Client: The target is the putative pre-16S rRNA nuclease from Branchiibius: MSAARIGIDVGAARVGVAVTDPDGLVVLPLTTLQRDATNDTDISQVADLVAQREAVAVIVGLPLNLDGSDSASTQAARDWATRLSQLIGATPVHLVDERLTTVSAYRDLRDGGKNARQARDFIDQQSAALILQNALDTERATGRPAGVRVGGRKPRHRRKRDDVAKG

The starting minibinder is: QNEIFEEERIQNAVNAAQVIRAILEGADEDDDADRAILRVAIRVLRDELRKLTPAQRRRFLRQLAEALQ

Predicted starting complex, target first:
């Protein structure tokens, strides 16, 4: 049975992708995809990867401002993750807070290395790997999945309330 | 299992080496971002090479030589 997970760094132009081994123990950077807001081909490629690796979760970095407020990048990551969750069915997609990690520093580096396309792609993949590694470390430490699950329908009024009938 | 990740590990090492080459060929050494990326790529390459068996290192060297041509 798979315990594989996928890590995602959503940038303005590109999407960094990292994966774990099938047991979910080792993280490796995998690839960089081009953002495609028109046809969502980047999202479809990740959905294919989820199926191919039998991933049990997708971890998407959430680039919040340091004060916790949303930026344009934050909303882009939420929208991207929501679209993925709608496509891959029951497999959970989690948004993980990037504050207090070095992920934001990696995002800054990719813009500075303009004369080396391979360097930008490389940094995107390393950022995704760091996001994924941090999520695994959090889950190991707490026993709970990292971040907040995206998408899906919430129960109408929570089943625990319905179990207490007042007649 | 280590064998399942063998190809990905070798490819990750090759990618890091290609990034190092690309920065050195196109770099302004005074560019702080390029120097920081170079440090990350060197660290990744070193760490991956330490994990490879001698046979895997030979495969890495062959693949790297092909990629650099």
């Amino acid at each position: 049975m798979s315990a594989a997970r996928i890590g995602i760094d959503v940038g303005a132009a590109r999407v960094g992708v990292a994966v774990t081994d099938p047991d979910g123990l080792v993280v490796l950077p995998l690839t960089t995809l081009q953002r495609d807001a028109t046809n969502d081909t980047d999202i479809s490629q990740v959905a294919d990867l989820v199926a191919q690796r039998e991933a049990v979760a997708v971890i998407v970095g959430l680039p919040l401002n340091l004060d916790g407020s949303d930026s344009a990048s934050t909303q882009a990551a939420r929208d991207w993750a929501t679209r993925l969750s709608q496509l891959i069915g029951a497999t959970p997609v989690h948004l993980v807070d990037e504050r207090l990690t070095t992920v934001s520093a990696y995002r800054d580096l990719r813009d500075g290395g303009k004369n080396a396309r391979q360097a930008r792609d490389f940094i995107d993949q390393q950022s995704a790997a760091l996001i994924l590694q941090n999520a695994l470390d959090t889950e190991r430490a707490t026993g709970r999945p990292a971040g907040v699950r995206v998408g899906g329908r919430k129960p109408r009024h929570r089943r625990k309330r319905d179990d207490v009938a007042k007649g | 299992q280590n064998e399942i990740f063998e190809e990905e590990r070798i490819q990750n090492a090759v990618n890091a080496a290609q990034v190092i080459r690309a920065i050195l060929e196109g770099a302004d050494e005074d560019d702080d971002a390029d120097r920081a990326i170079l440090r990350v790529a060197i660290r990744v390459l070193r760490d991956e090479l330490r994990k490879l068996t001698p046979a895997q290192r030979r495969r890495f060297l062959r693949q790297l030589a092909e990629a650099l041509q």

Consultant: All structures and binding changes here are computed predictions, not laboratory measurements.

Client: What does F5A/E8R do in the binder's first helix?

Consultant: The calculation strongly disfavors it, and finds no reliable placement for the binder. In the starting design, Phe5 lies against the target's Val19, Thr20, Asp21, Val26 and Leu28, while Glu8 forms a salt bridge with target Arg53. Alanine removes the ring and arginine brings like charges together, so either swap could be responsible.

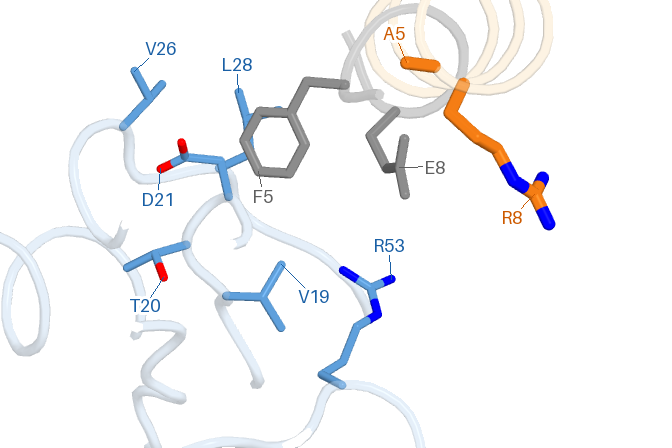
F5A/E8R on the earlier pose near target Val26, Leu28 and Arg53, with old side chains gray, new ones orange and target residues blue. Dashes in these pictures mark polar contacts in a single prediction; some don't hold up in repeat predictions, and the text doesn't count them.

Client: What about N12Q/V40I, in the first and second helices?

Consultant: The predicted effect is positive, and this variant becomes the baseline. Binder Asn12 rested on target Pro29; the longer glutamine also reaches Leu28 and hydrogen-bonds to the backbone of Pro29 and Leu30. Ile40 keeps valine's partners, target Tyr106 and Phe122. The new hydrogen bonds are a plausible explanation, though the swaps are not separated.

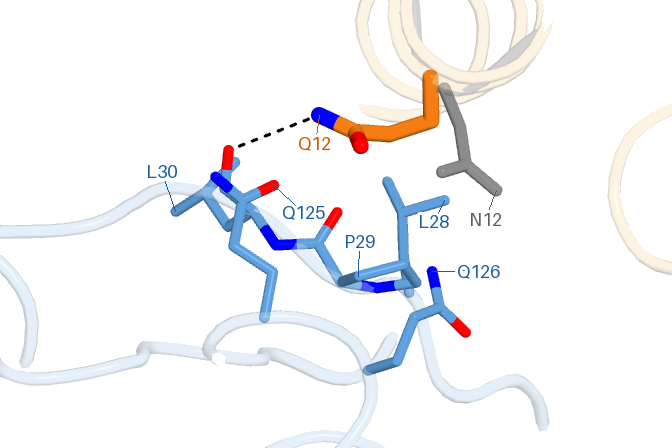
N12Q with target Leu28, Pro29 and Leu30.

Client: And A41L/R43I, in the second helix?

Consultant: That is computed to be highly unfavorable, leaving no dependable complex. Binder Ala41 sits against target Phe122, whereas Arg43 only grazes Tyr106. Leucine may be too bulky for alanine's space, but the loss of arginine could also matter.

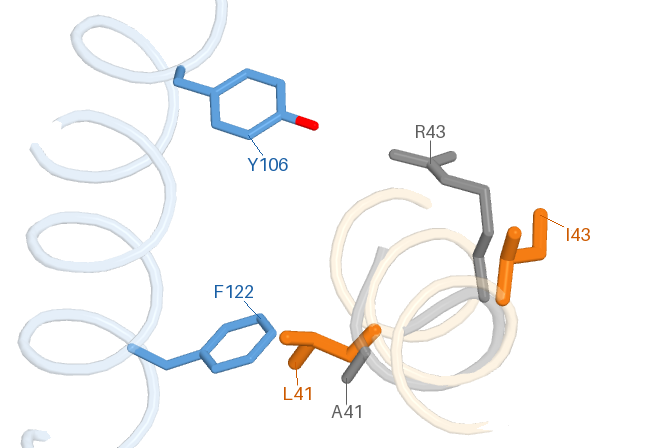
A41L/R43I on the earlier pose, with target Tyr106 and Phe122.

Client: How does N15F fare in the first helix?

Consultant: It is favored by the calculation and joins the baseline. Binder Asn15 had no lasting contact, but phenylalanine lies against the target's Gln118, Asp121, Phe122 and Gln125. The ring probably helps by covering helical surface that asparagine left unused. Binder Gln12 also gains a hydrogen bond to target Gln125.

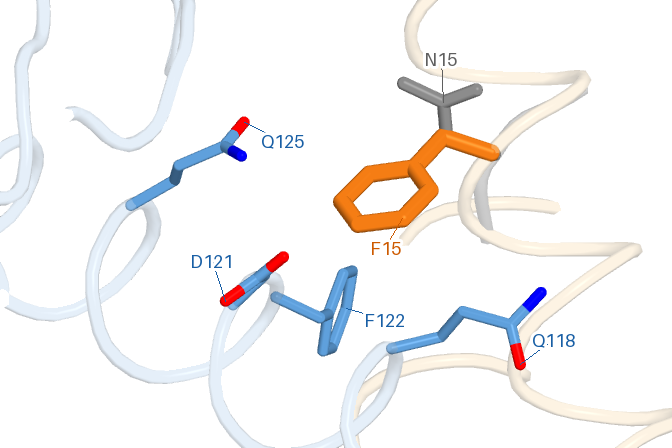
N15F with target Gln118, Asp121, Phe122 and Gln125.

Client: What happens with Q56A, in the third helix?

Consultant: The predicted effect is strongly negative, so the baseline stands. Neither side chain makes steady contact with the target. Elsewhere, binder Glu8 picks up target Leu28, while Gln12 loses both Leu28 and its hydrogen bond to the Leu30 backbone. That loss may matter, but the contacts don't show how this swap causes it.

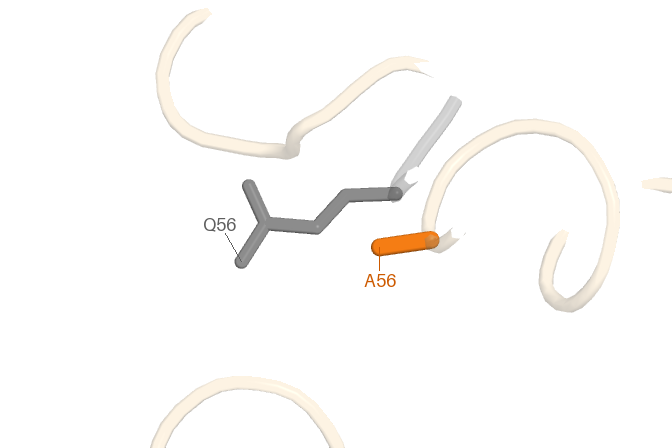
Q56A, with no target residue near enough to draw.

Client: What of I4Q/D28R?

Consultant: It is computed to be about neutral and is not kept. Early in the first helix, binder Ile4 brushes target Arg53, and glutamine merely brushes Gln52 and Arg53. Binder position 28, in a loop, stays clear of the target with either charge.

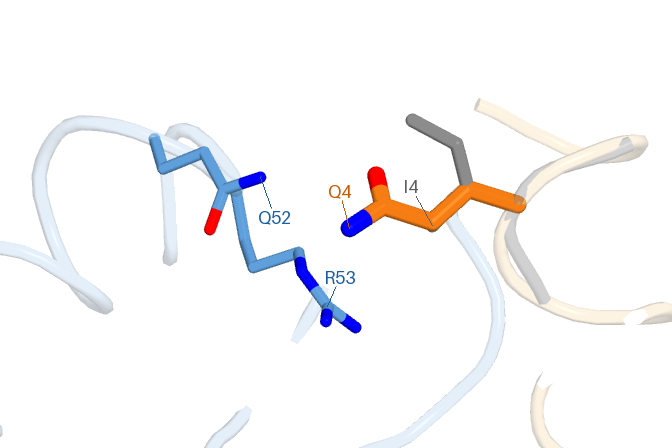
I4Q with target Gln52 and Arg53.

Client: Suppose the second helix takes A33S/V44S?

Consultant: The prediction hardly moves, and neither swap is carried forward. Binder position 33 trades packing on target Leu109 for a hydrogen bond to Asn115. Ser44 only skims target Phe122 and Gln126, where valine sat against Phe122. Binder Ile37 and Ile40 gain contact with target Asn115 and Gln126, respectively, so gains and losses may cancel.

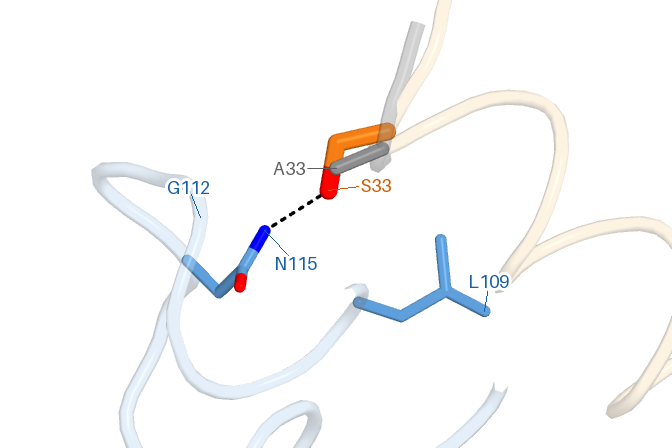
A33S with target Leu109, Gly112 and Asn115.

Client: What does V19N do in the first helix?

Consultant: It is heavily disfavored by the calculation. Binder Val19 nestles against the target's Gln118, Ala119 and Phe122, and asparagine retains only Phe122. Contacts shift along the helix too, with binder Phe5 leaving target Thr20 and Leu28 for Leu25. A polar amide seems a poor substitute for valine's compact, nonpolar surface here.

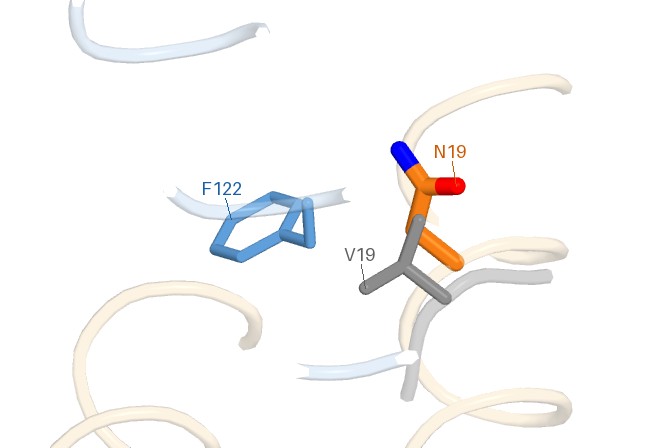
V19N with target Phe122, the old binder laid onto the new pose.

Client: And D34Y, in the second helix?

Consultant: The calculation is essentially indifferent, so the baseline keeps Asp34, which hydrogen-bonds to target Asn115. Tyrosine lies against Asn115 and hydrogen-bonds to the target backbone at Lys114, Asn115 and Ala116. Extra contacts need not improve predicted binding, perhaps because these polar groups are equally well served by water.

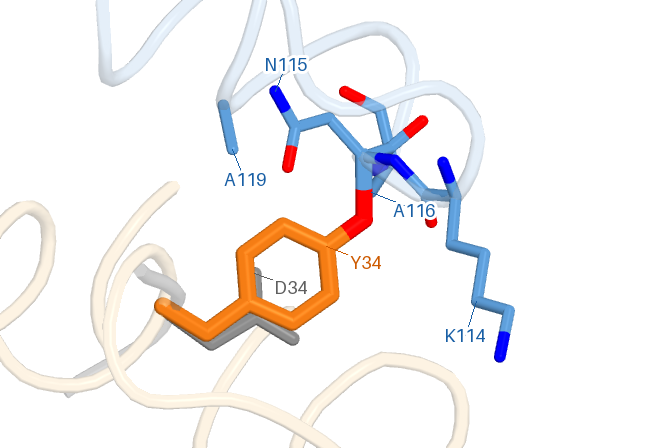
D34Y with target Lys114, Asn115 and Ala116.

Client: How about A16Q/A33K?

Consultant: This pair is computed to be very unfavorable, with no trustworthy binding pose. Binder Ala16, in the first helix, lightly touches target Phe122, and Ala33 rests on Leu109. Since a variant with Ser33 is tolerated, size or charge seems a likelier problem there than polarity, though Gln16 could be the cause instead.

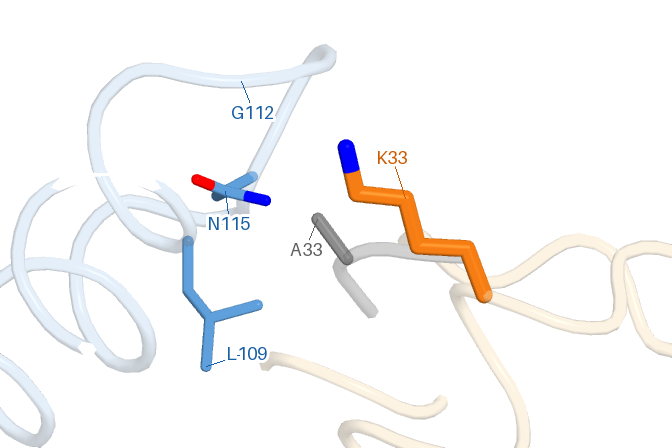
A33K on the earlier pose, with target Leu109, Gly112 and Asn115.

Client: What about R21A, in the first helix?

Consultant: Its predicted effect is sharply negative. Neither arginine nor alanine has a stable contact with the target, so the interface offers no explanation. Arg21 might support the binder's own fold, but that is conjecture.

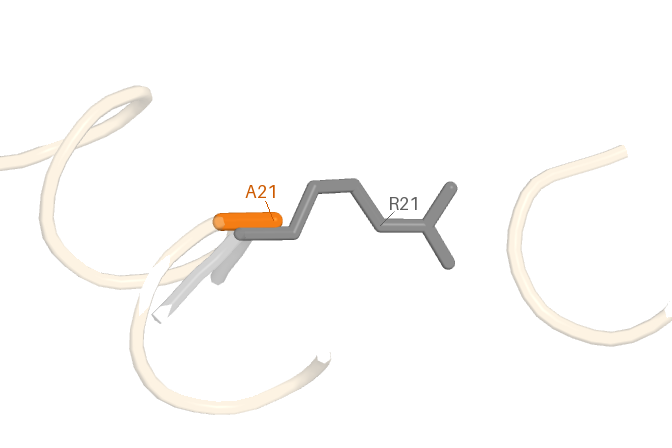
R21A, with no target residue within drawing range.

Client: What if D34Y comes as part of D34Y/I37K?

Consultant: The calculation strongly disfavors the combination and cannot place the binder reliably. In the second helix, binder Ile37 fits against the target's Leu109, Ala119 and Ile123. Because D34Y alone is neutral, I37K is the likely cause, presumably by putting a charge into this hydrophobic patch.

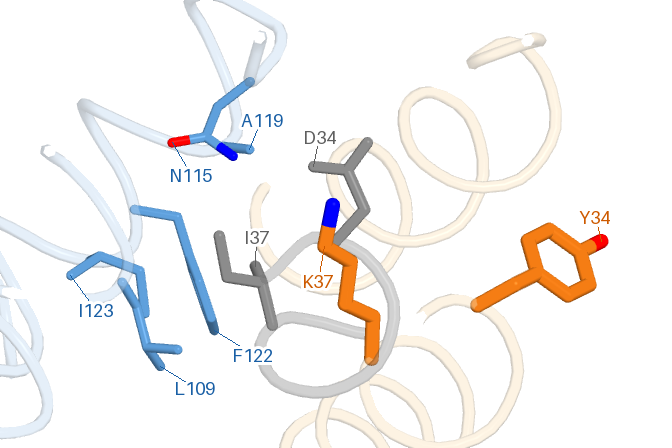
D34Y/I37K on the earlier pose, with target Leu109, Asn115, Ala119 and Ile123.

Client: How does Q12L compare with the baseline?

Consultant: It is computed to be far less favorable, and no convincing complex emerges. Binder Gln12 lies along target Leu28 and Pro29 while hydrogen-bonding to the Leu30 backbone and Gln125. Leucine's side chain cannot form those bonds. As the original asparagine also supports a complex, an amide appears to matter here.

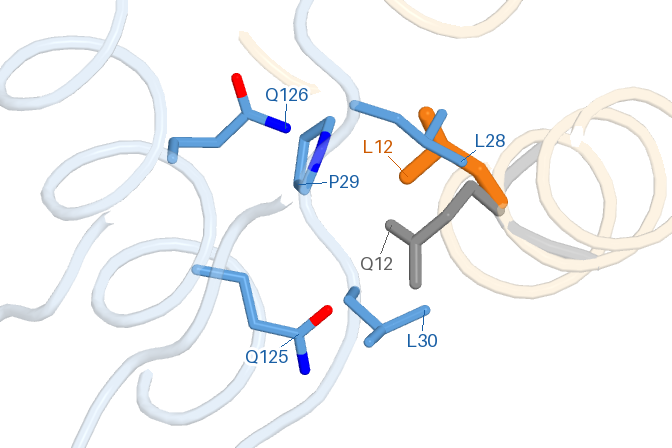
Q12L on the earlier pose, with target Leu28, Pro29, Leu30 and Gln125.

Client: And D34L/V44F, in the second helix?

Consultant: The calculation favors this variant, making it the baseline. Binder Leu34 packs against target Asn115 in place of aspartate's hydrogen bond. Phe44 keeps valine's contact with target Phe122 and extends to Pro29, bridging a helix and a strand. Binder Gln12 loses its bond to target Gln125 but gains packing against Leu30, and Ile40 reaches Gln126. Added nonpolar coverage may explain the gain, though neither swap can be credited alone.

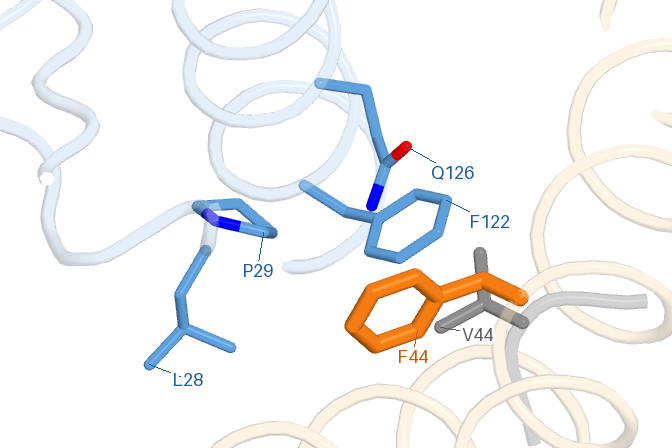
V44F with target Leu28, Pro29, Phe122 and Gln126.

Client: What does D28Q/A41K do?

Consultant: The predicted effect is severely negative, with the binder's placement left uncertain. Binder Asp28 only grazes target Lys114, and an earlier variant tolerates arginine in its place. Suspicion therefore falls on Lys41, a long, charged side chain where alanine met target Phe122.

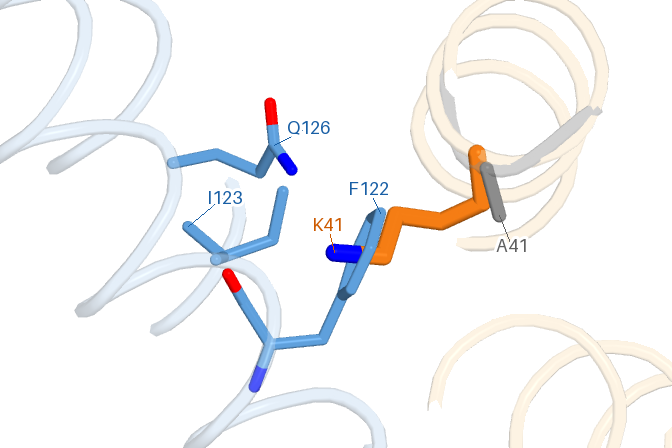
A41K on the earlier pose, with target Phe122, Ile123 and Gln126.

Client: What about I37G/A41V?

Consultant: It is strongly disfavored by the calculation. Binder Gly37 loses target Ala119 and Ile123 and scarcely reaches Leu109. Val41 still meets target Phe122, but binder Ile40 no longer does, and Gln12's backbone hydrogen bond moves from target Leu30 to Pro29. Glycine probably leaves a cavity and may loosen the helix, while valine's extra bulk could contribute.

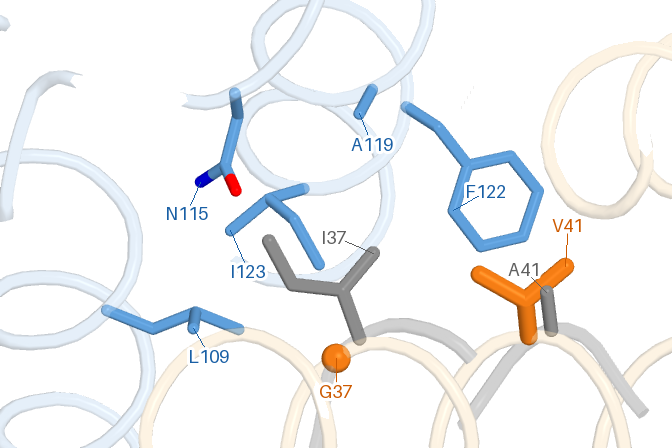
I37G/A41V with target Leu109, Ala119, Phe122 and Ile123.

Client: And V19N/F44H?

Consultant: That is computed to be deeply unfavorable and yields no reliable pose. V19N is already costly alone on an earlier baseline, so disturbing the contact with target Gln118, Ala119 and Phe122 may suffice. Histidine also puts a more polar ring where binder Phe44 met target Pro29 and Phe122, but its share is unknown.

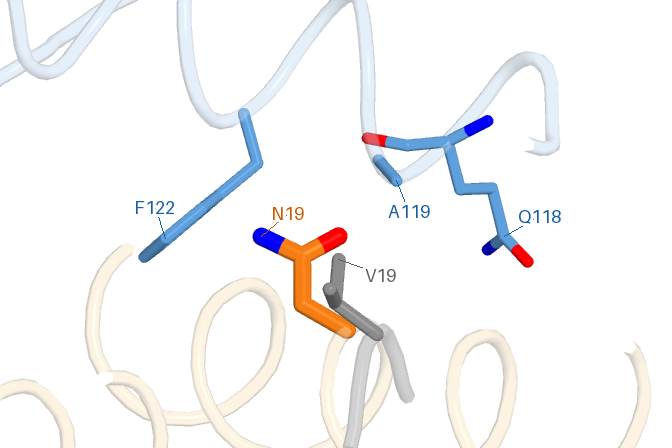
V19N on the earlier pose, with target Gln118, Ala119 and Phe122.

Client: How does I40L fare?

Consultant: The predicted effect is negligible, and the baseline keeps Ile40. Leucine meets the same target residues, Tyr106, Phe122 and Gln126, suggesting that this site accepts either branching pattern.

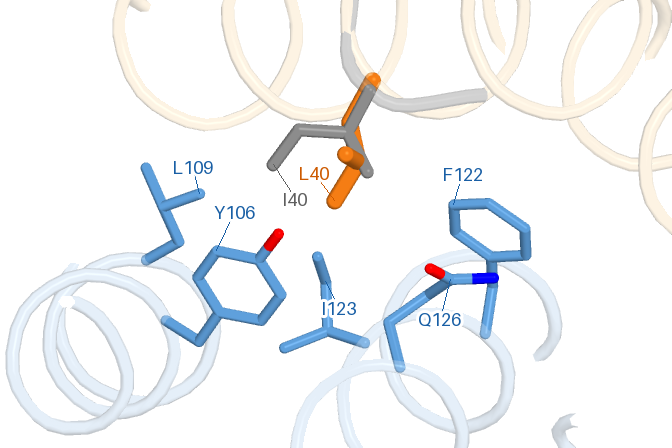
I40L with target Tyr106, Phe122 and Gln126.

Client: Which design is best overall?

Consultant: The one carrying N12Q/N15F/D34L/V40I/V44F, which the calculation strongly favors over the start and places confidently on the target. Its sequence is: QNEIFEEERIQQAVFAAQVIRAILEGADEDDDALRAILRIAIRFLRDELRKLTPAQRRRFLRQLAEALQ

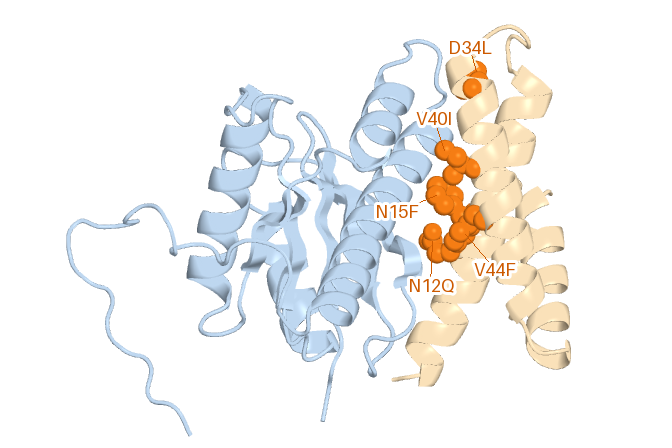
The final complex, with the target pale blue, the binder pale orange and side chains that differ from the start as orange spheres.

Client: What does this target want from a binder?

Consultant: The predictions favor nonpolar side chains around target Phe122 and its neighbors: an aromatic ring at binder position 15, valine at 19, isoleucine or leucine at 40, and isoleucine at 37 against the Leu109, Ala119 and Ile123 patch. Leu34 and Phe44 are favored as a pair. Along the target's strand, they favor the binder's Gln12, whose amide reaches the Leu30 backbone, and retaining the binder's Phe5 and Glu8, the latter paired with target Arg53.

They argue against asparagine at binder position 19, leucine at 12 and lysine or glycine at 37. Enlarging the binder's Ala16, Ala33 or Ala41 much also looks risky, though that evidence, like the evidence on glycine, comes from paired swaps. Finally, they favor keeping the binder's Arg21 and Gln56, even though neither makes steady contact with the target.